Engineer: How can a small protein cover a surface where leucines, valines and aromatic rings lie beside arginines and exposed loop backbone? That is the problem posed by this site on a LAGLIDADG homing endonuclease domain-containing protein from Companilactobacillus.

The target sequence is: MELQDNYTRLYRWIKQRHHLVKNKLPPTIGVLDSDGYDDPIRFLDLSPLEQVVLVTWVLNTLAPSKGINYADDSYSLKHYFSDSGCGFYIMNGMFKGAMLVTGFKVADKQSKNWCFNIKPSSTTNLYRTKANIIDKKIKY

The starting minibinder, 64 residues long, is: LRLTEEELEEINERASKVFDKYSPFLDELEKSSGDDDDDDPSEEMRAFARELHNVFFDILGKRK

Predicted complex (target, then binder):
């Protein structure tokens, strides 16, 4: 028995946004990374179900803001995800790709670790998901 | 990510209820053209994602 068509409907929405993770900047700007650990295109290496789980975590846990939030970067955020109740190991680039797919803005795309326009109240949501607490009253 | 048969059955059961609840929204979402793919997720998309996330969180979190 498989997770039939239901998650596929959200995956179709994600798939339509795959073009957002294709980096137009040359790979050699700044530091060349031969394995692509930090490249947002690595998001596409996740299975369709893995993309859905990660994207639903992002949409549930993080809310967009007008200004850039420097409290956490992509590296710390991916660990909040991987340590959460639904999390699994991902590369930094895979998380960066998920943030692009979900429409967050990036402070400096040339940096290795990215900061995003995340509402400050999302910090509480991050701690709750790390503590493995299901909370339908997440405040944004 | 590897799921047991029990986890898949539980996810399928609970997720199908979430998809049924949001079916009109999902139907409309599937009609969207590629021109709208850069738009910020709507409030209804976020509500749907929250409910689906809770299914994954509850079921996968049992093994953590």
């Amino acid at each position: 028995m498989e997770l039939q068509d239901n998650y596929t409907r959200l995956y179709r929405w994600i798939k339509q946004r795959h073009h957002l993770v294709k980096n137009k900047l040359p790979p050699t700007i700044g530091v060349l990374d031969s394995d692509g650990y930090d490249d947002p295109i690595r998001f596409l290496d996740l299975s369709p179900l893995e993309q859905v789980v990660l994207v639903t975590w992002v949409l549930n846990t993080l809310a967009p803001s007008k200004g850039i939030n420097y409290a956490d970067d992509s590296y710390s955020l991916k660990h909040y995800f991987s340590d959460s109740g639904c999390g699994f190991y991902i590369m930094n680039g895979m998380f960066k790709g998920a943030m692009l797919v979900t429409g967050f803005k990036v402070a400096d795309k040339q940096s290795k670790n990215w900061c995003f326009n995340i509402k400050p109240s999302s910090t509480t949501n991050l701690y709750r998901t790390k503590a493995n607490i299901i909370d339908k009253k997440i405040k944004y | 990510l590897r799921l047991t048969e029990e986890e898949l059955e539980e996810i399928n059961e609970r997720a199908s209820k979430v998809f049924d609840k949001y079916s009109p929204f999902l139907d409309e979402l599937e009609k969207s053209s590629g021109d709208d793919d850069d738009d910020d997720p709507s409030e209804e998309m976020r509500a749907f994602a929250r409910e689906l996330h809770n299914v994954f969180f509850d079921i996968l979190g049992k093994r953590k």

Analyst: All structures and binding effects here are computed predictions, not experimental measurements. Each candidate is compared with the parent, the best design so far.

Engineer: What happens with D40A in the binder's connecting loop, plus A49E and R50K in helix 2?

Analyst: The candidate is predicted to bind much worse. In the parent, A49 rests against target L59, R50 hydrogen-bonds to target Y140, and D40 grazes target G103. A carboxylate beside leucine may be costly, but the candidate cannot be placed reliably, so its contacts offer no explanation.

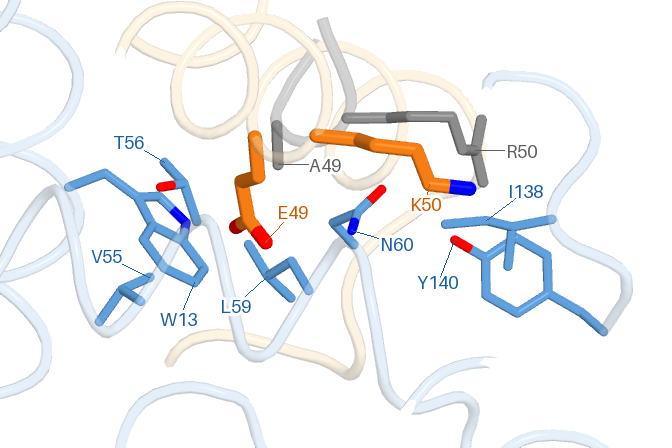
R50K and A49E overlaid on the parent's pose near target L59, N60 and Y140, with old side chains gray, new ones orange and target residues blue. These views use one predicted model apiece and draw its polar contacts as dashes; the text counts only contacts that most of the models share.

Engineer: And E9K, N12S and L29F, in helix 1?

Analyst: They are predicted to impair binding. N12 lies against target L3, whereas the shorter serine only brushes target L3 and N6. Position 29 keeps target W13, and position 9 has no stable partner either way. Lost reach at 12 may contribute.

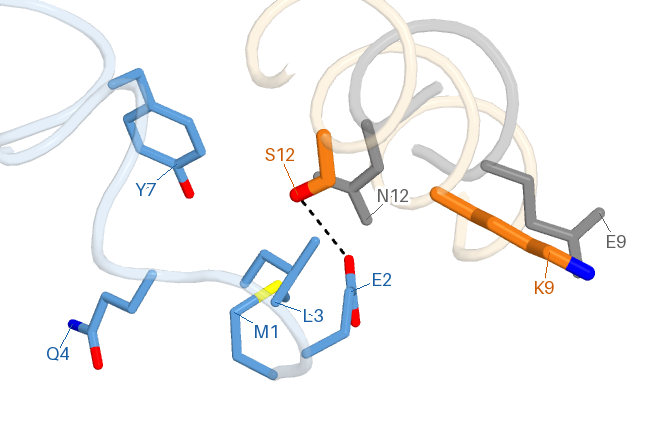
N12S and E9K with target L3, Q4 and Y7.

Engineer: What about E30H in helix 1, with L52Q and F57Q in helix 2?

Analyst: That is predicted to be strongly deleterious. Histidine loses E30's salt bridges to target R9 and R12. Q52 still meets target T56, but Q57 keeps only target G85, giving up T129, N132, I133 and I134. The binder also shifts, and the blame cannot be apportioned.

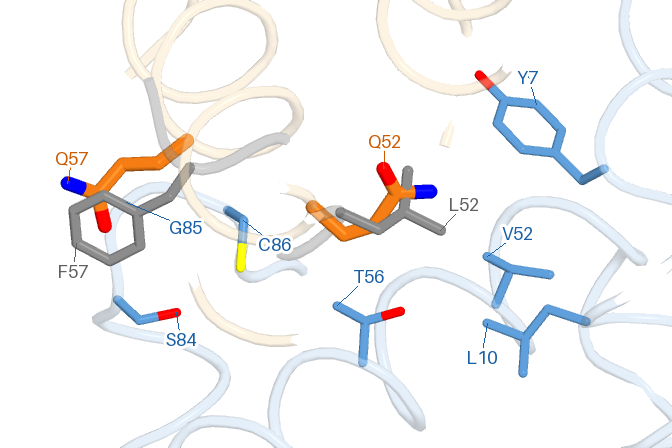
F57Q and L52Q with target T56, G85 and C86.

Engineer: What does L1S do at the binder's N-terminus?

Analyst: It is predicted to impair binding. Leucine nestles against target L49, E50 and F88, with a backbone hydrogen bond to E50. Serine makes no lasting contact, suggesting that the hydrophobic side chain holds this end down.

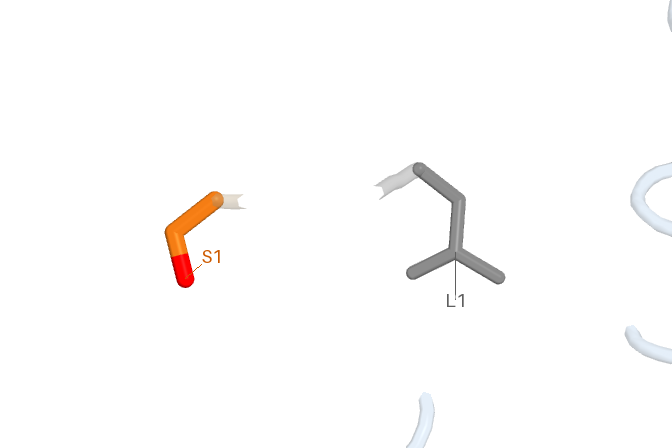
L1S, with the parent overlaid on the new pose and no target residue near enough to draw.

Engineer: How do A49L, R50M and H53R fare in helix 2?

Analyst: This candidate is predicted to bind worse. H53 fits against target T56, W57 and N60 and hydrogen-bonds to N60, while arginine only skims T56 and N60. The new leucine touches target L59 and N60, and methionine stays beside target Y140 without the hydrogen bond. The pose shifts, perhaps reflecting added bulk and lost polar pairing.

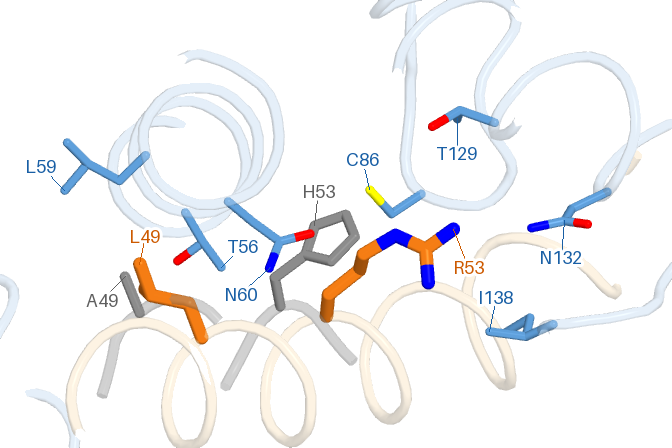
H53R and A49L with target T56, L59 and N60.

Engineer: And F56V alone, in the same helix?

Analyst: It is predicted to impair binding severely. The ring spans target L49, V52 and V53, but valine reaches only V53. Binder K64 also loses hydrogen bonds to the backbone of target S82 and G87. This patch apparently needs size as well as hydrophobicity.

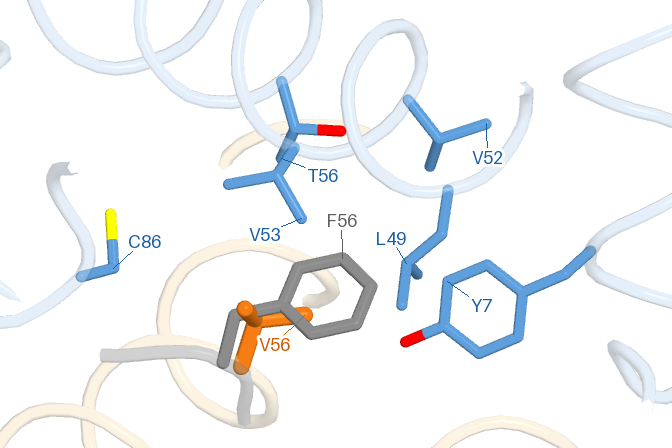
F56V with target L49, V52 and V53.

Engineer: What about L1F?

Analyst: It is predicted to be deleterious. Phenylalanine retains target L49, E50 and F88, but the backbone hydrogen bond to E50 disappears. Leucine's shape probably seats the terminus better.

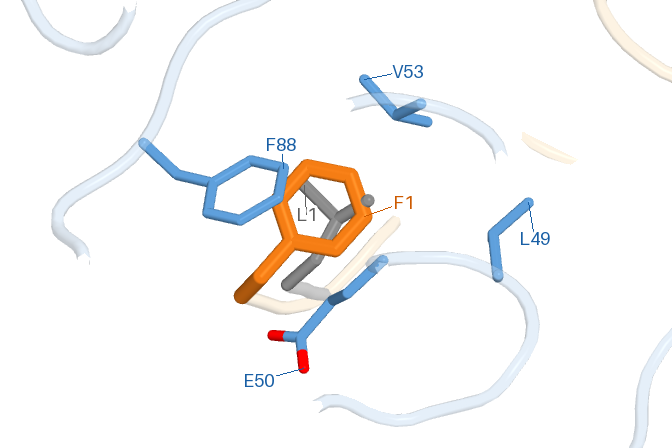
L1F with target L49, E50 and F88.

Engineer: What follows from D39N in the loop, with L52A and L60F in helix 2?

Analyst: The candidate is predicted to bind worse. Position 39 trades its backbone hydrogen bond to target R17 for contact with G103, and binder D37 loses its bond to R17 too. Alanine scarcely reaches target T56, which leucine covered. F60 keeps target C86 and adds V53, seemingly too little to compensate.

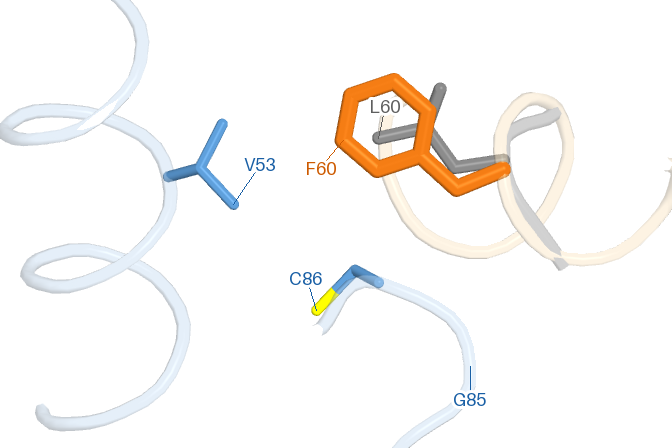
L60F with target V53, G85 and C86.

Engineer: And F19N, in helix 1?

Analyst: It is predicted to improve binding greatly, and this candidate becomes the parent. Phenylalanine lay against target N6, Y7 and R9. Asparagine keeps R9 and hydrogen-bonds to the backbone of target D5 and N6, which likely suits an amide better than a ring. Binder A15, A49 and L52 gain contact with target Y7, T56 and L10 respectively, although binder L29 leaves target W13.

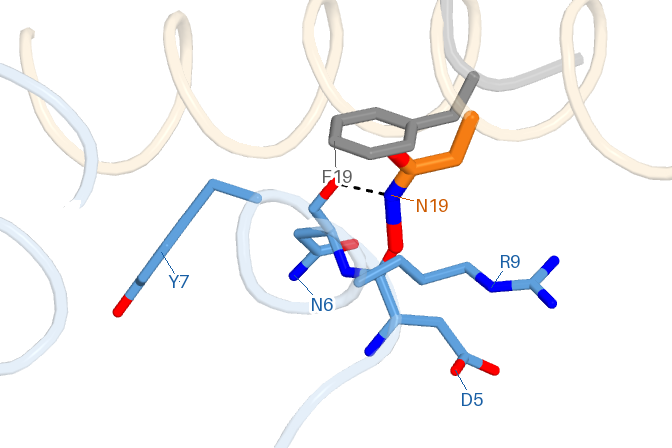
F19N with target D5, N6, Y7 and R9.

Engineer: What about D37P and D39G in the loop, together with F57N?

Analyst: The combination is predicted to be roughly neutral, so the parent stays. N57 replaces the ring's broad contacts with hydrogen bonds to the backbone of target G85 and C86. Position 37 exchanges target H19 for a backbone bond to R17, binder D38 picks up H19, and G39 preserves its backbone bond to R17. Gains and losses may cancel.

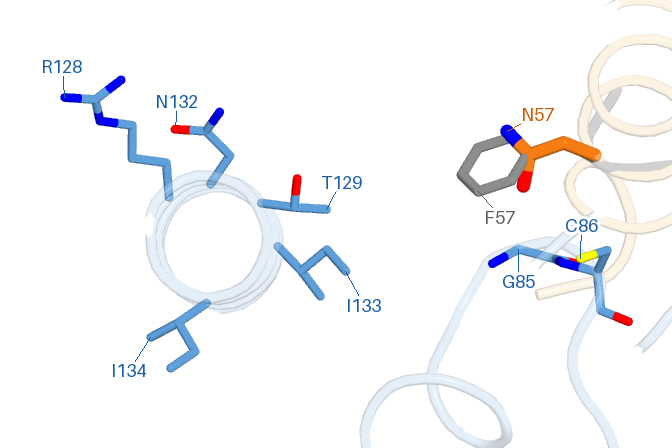
F57N with target G85, C86, T129 and I134.

Engineer: How about N19S and L26H in helix 1, with R46L in helix 2?

Analyst: Together they are predicted to impair binding. S19 and H26 hydrogen-bond to target R9, but binder D27 and E30 lose their salt bridges to it. Bonds to the target backbone also vanish, from position 19 to D5 and N6 and from 46 to L59 and L62. It looks like a poor exchange.

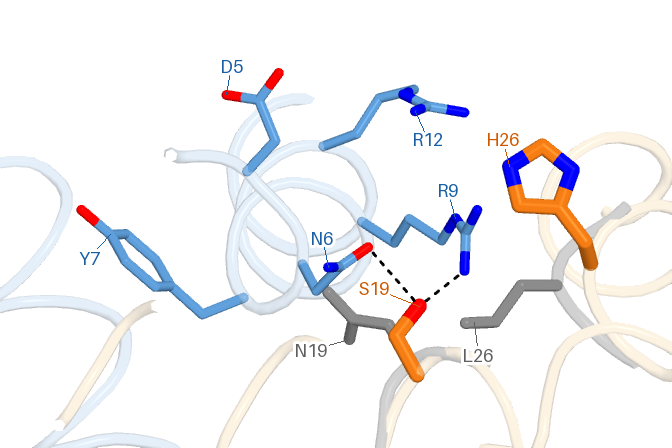
N19S and L26H with target D5, N6 and R9.

Engineer: And D40S in the loop, with F48E and F56D in helix 2?

Analyst: This candidate is predicted to bind far worse, with no dependable placement on the target. The parent's F48 covers target L10, and F56 covers target L49, V52, V53 and T56, while D40 is peripheral. Burying acids against those largely nonpolar surfaces is a plausible cause.

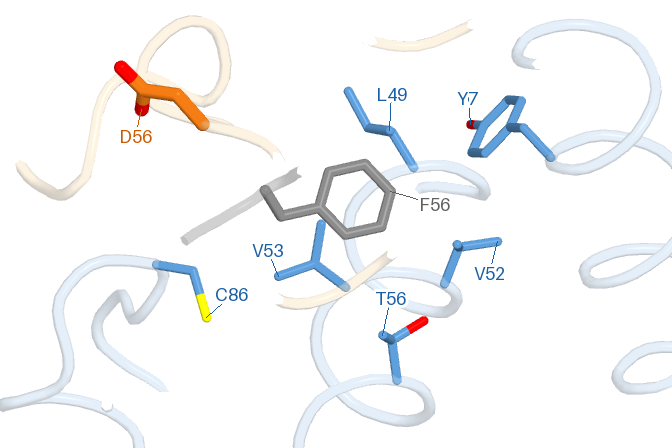
F56D with target L49, V52, V53 and T56.

Engineer: What do L1Y, F57W and L60I do?

Analyst: They are predicted to be deleterious. Tyrosine loses target L49 and the backbone bond to E50. Tryptophan gains target S84 but leaves N132, I133 and I134, while isoleucine retains target C86. The larger rings may fit less well.

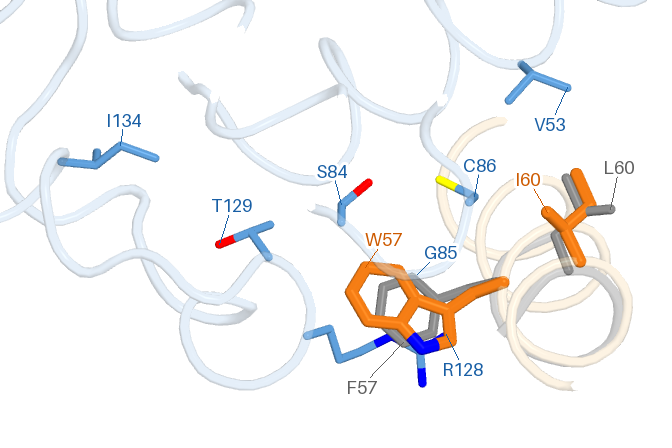
F57W and L60I with target S84, G85, C86 and T129.

Engineer: What about A15L and S16A in helix 1, with D39G?

Analyst: These mutations are predicted to be beneficial, and all carry forward into the new parent. Leucine offers more nonpolar surface to the same target residues, N6 and Y7. Position 16 still only grazes N6, and G39 keeps the backbone bond to target R17. Binder N12 and S32 gain hydrogen bonds to target N6 and Q16 respectively, and L29 regains target W13, although R46 loses its bonds to the target backbone. No single mutation can take the credit.

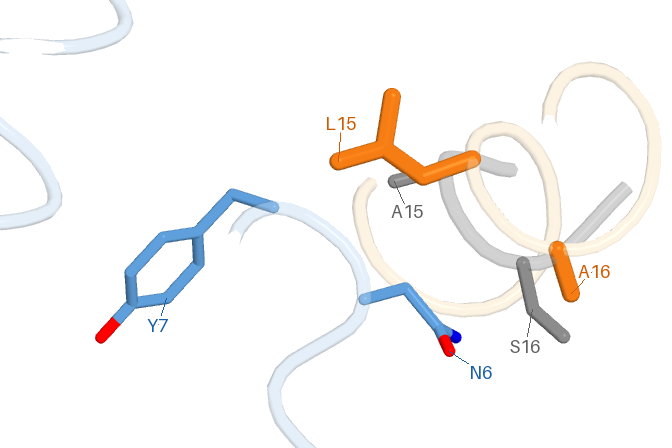
A15L and S16A with target N6 and Y7.

Engineer: And L15V, L29A and A49S, across both helices?

Analyst: The candidate is predicted to bind worse. Valine loses target Y7, alanine loses target W13, and serine keeps target L59 but loses T56. Reduced nonpolar coverage is a likely explanation.

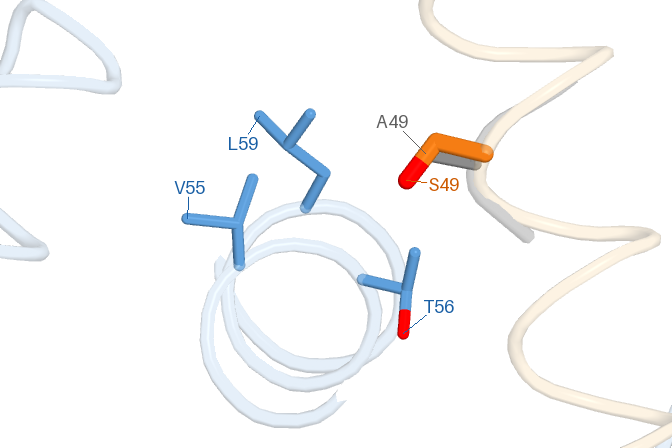
A49S with target V55, T56 and L59.

Engineer: What does G39E do in the loop?

Analyst: It is predicted to impair binding. The backbone bond to target R17 survives, but binder S32 and D35 lose theirs to target Q16, and D36 leaves target H19. Glycine may permit a loop shape that glutamate disfavors, despite the nearby arginine.

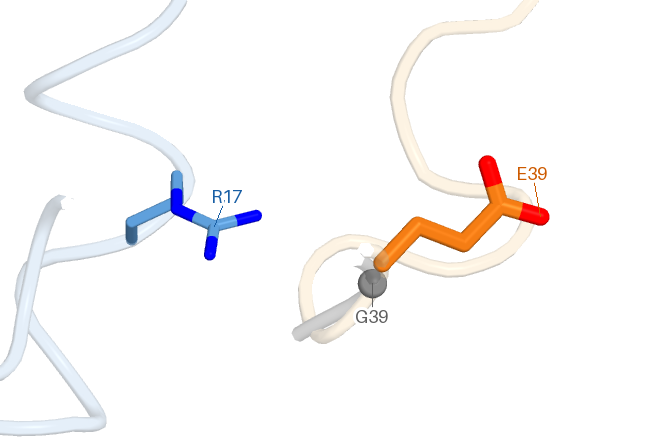
G39E with target R17.

Engineer: Which design comes out best overall?

Analyst: The one carrying A15L, S16A, F19N and D39G, which is predicted to bind much better than the start: LRLTEEELEEINERLAKVNDKYSPFLDELEKSSGDDDDGDPSEEMRAFARELHNVFFDILGKRK

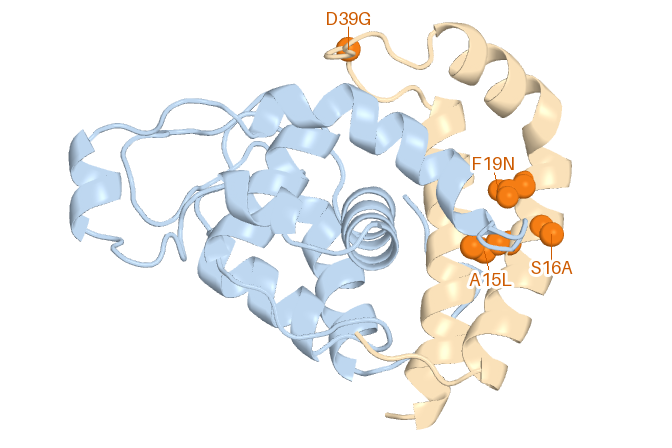
The final complex, with the target pale blue, the binder pale orange and the side chains changed by A15L, S16A, F19N and D39G as orange spheres.

Engineer: So what does this target want from a binder?

Analyst: The predictions favor leucine at binder position 1 against target L49 and F88, phenylalanine at 56 across target L49, V52 and V53, and asparagine at 19 for the target backbone around N6. At 39, they prefer glycine to glutamate. Single mutations support each of those choices.

Less certainly, combined mutations favor nonpolar L15, L29, F48 and L52, a small A49, H53 paired with target N60, and acids at 27 and 30 facing the target's arginines. Position 57 appears more flexible, since asparagine can replace phenylalanine at about no predicted cost when accompanied by loop mutations. The predictions argue against shrinking 56, putting serine or an aromatic ring at 1, and placing acids on helix 2's hydrophobic face.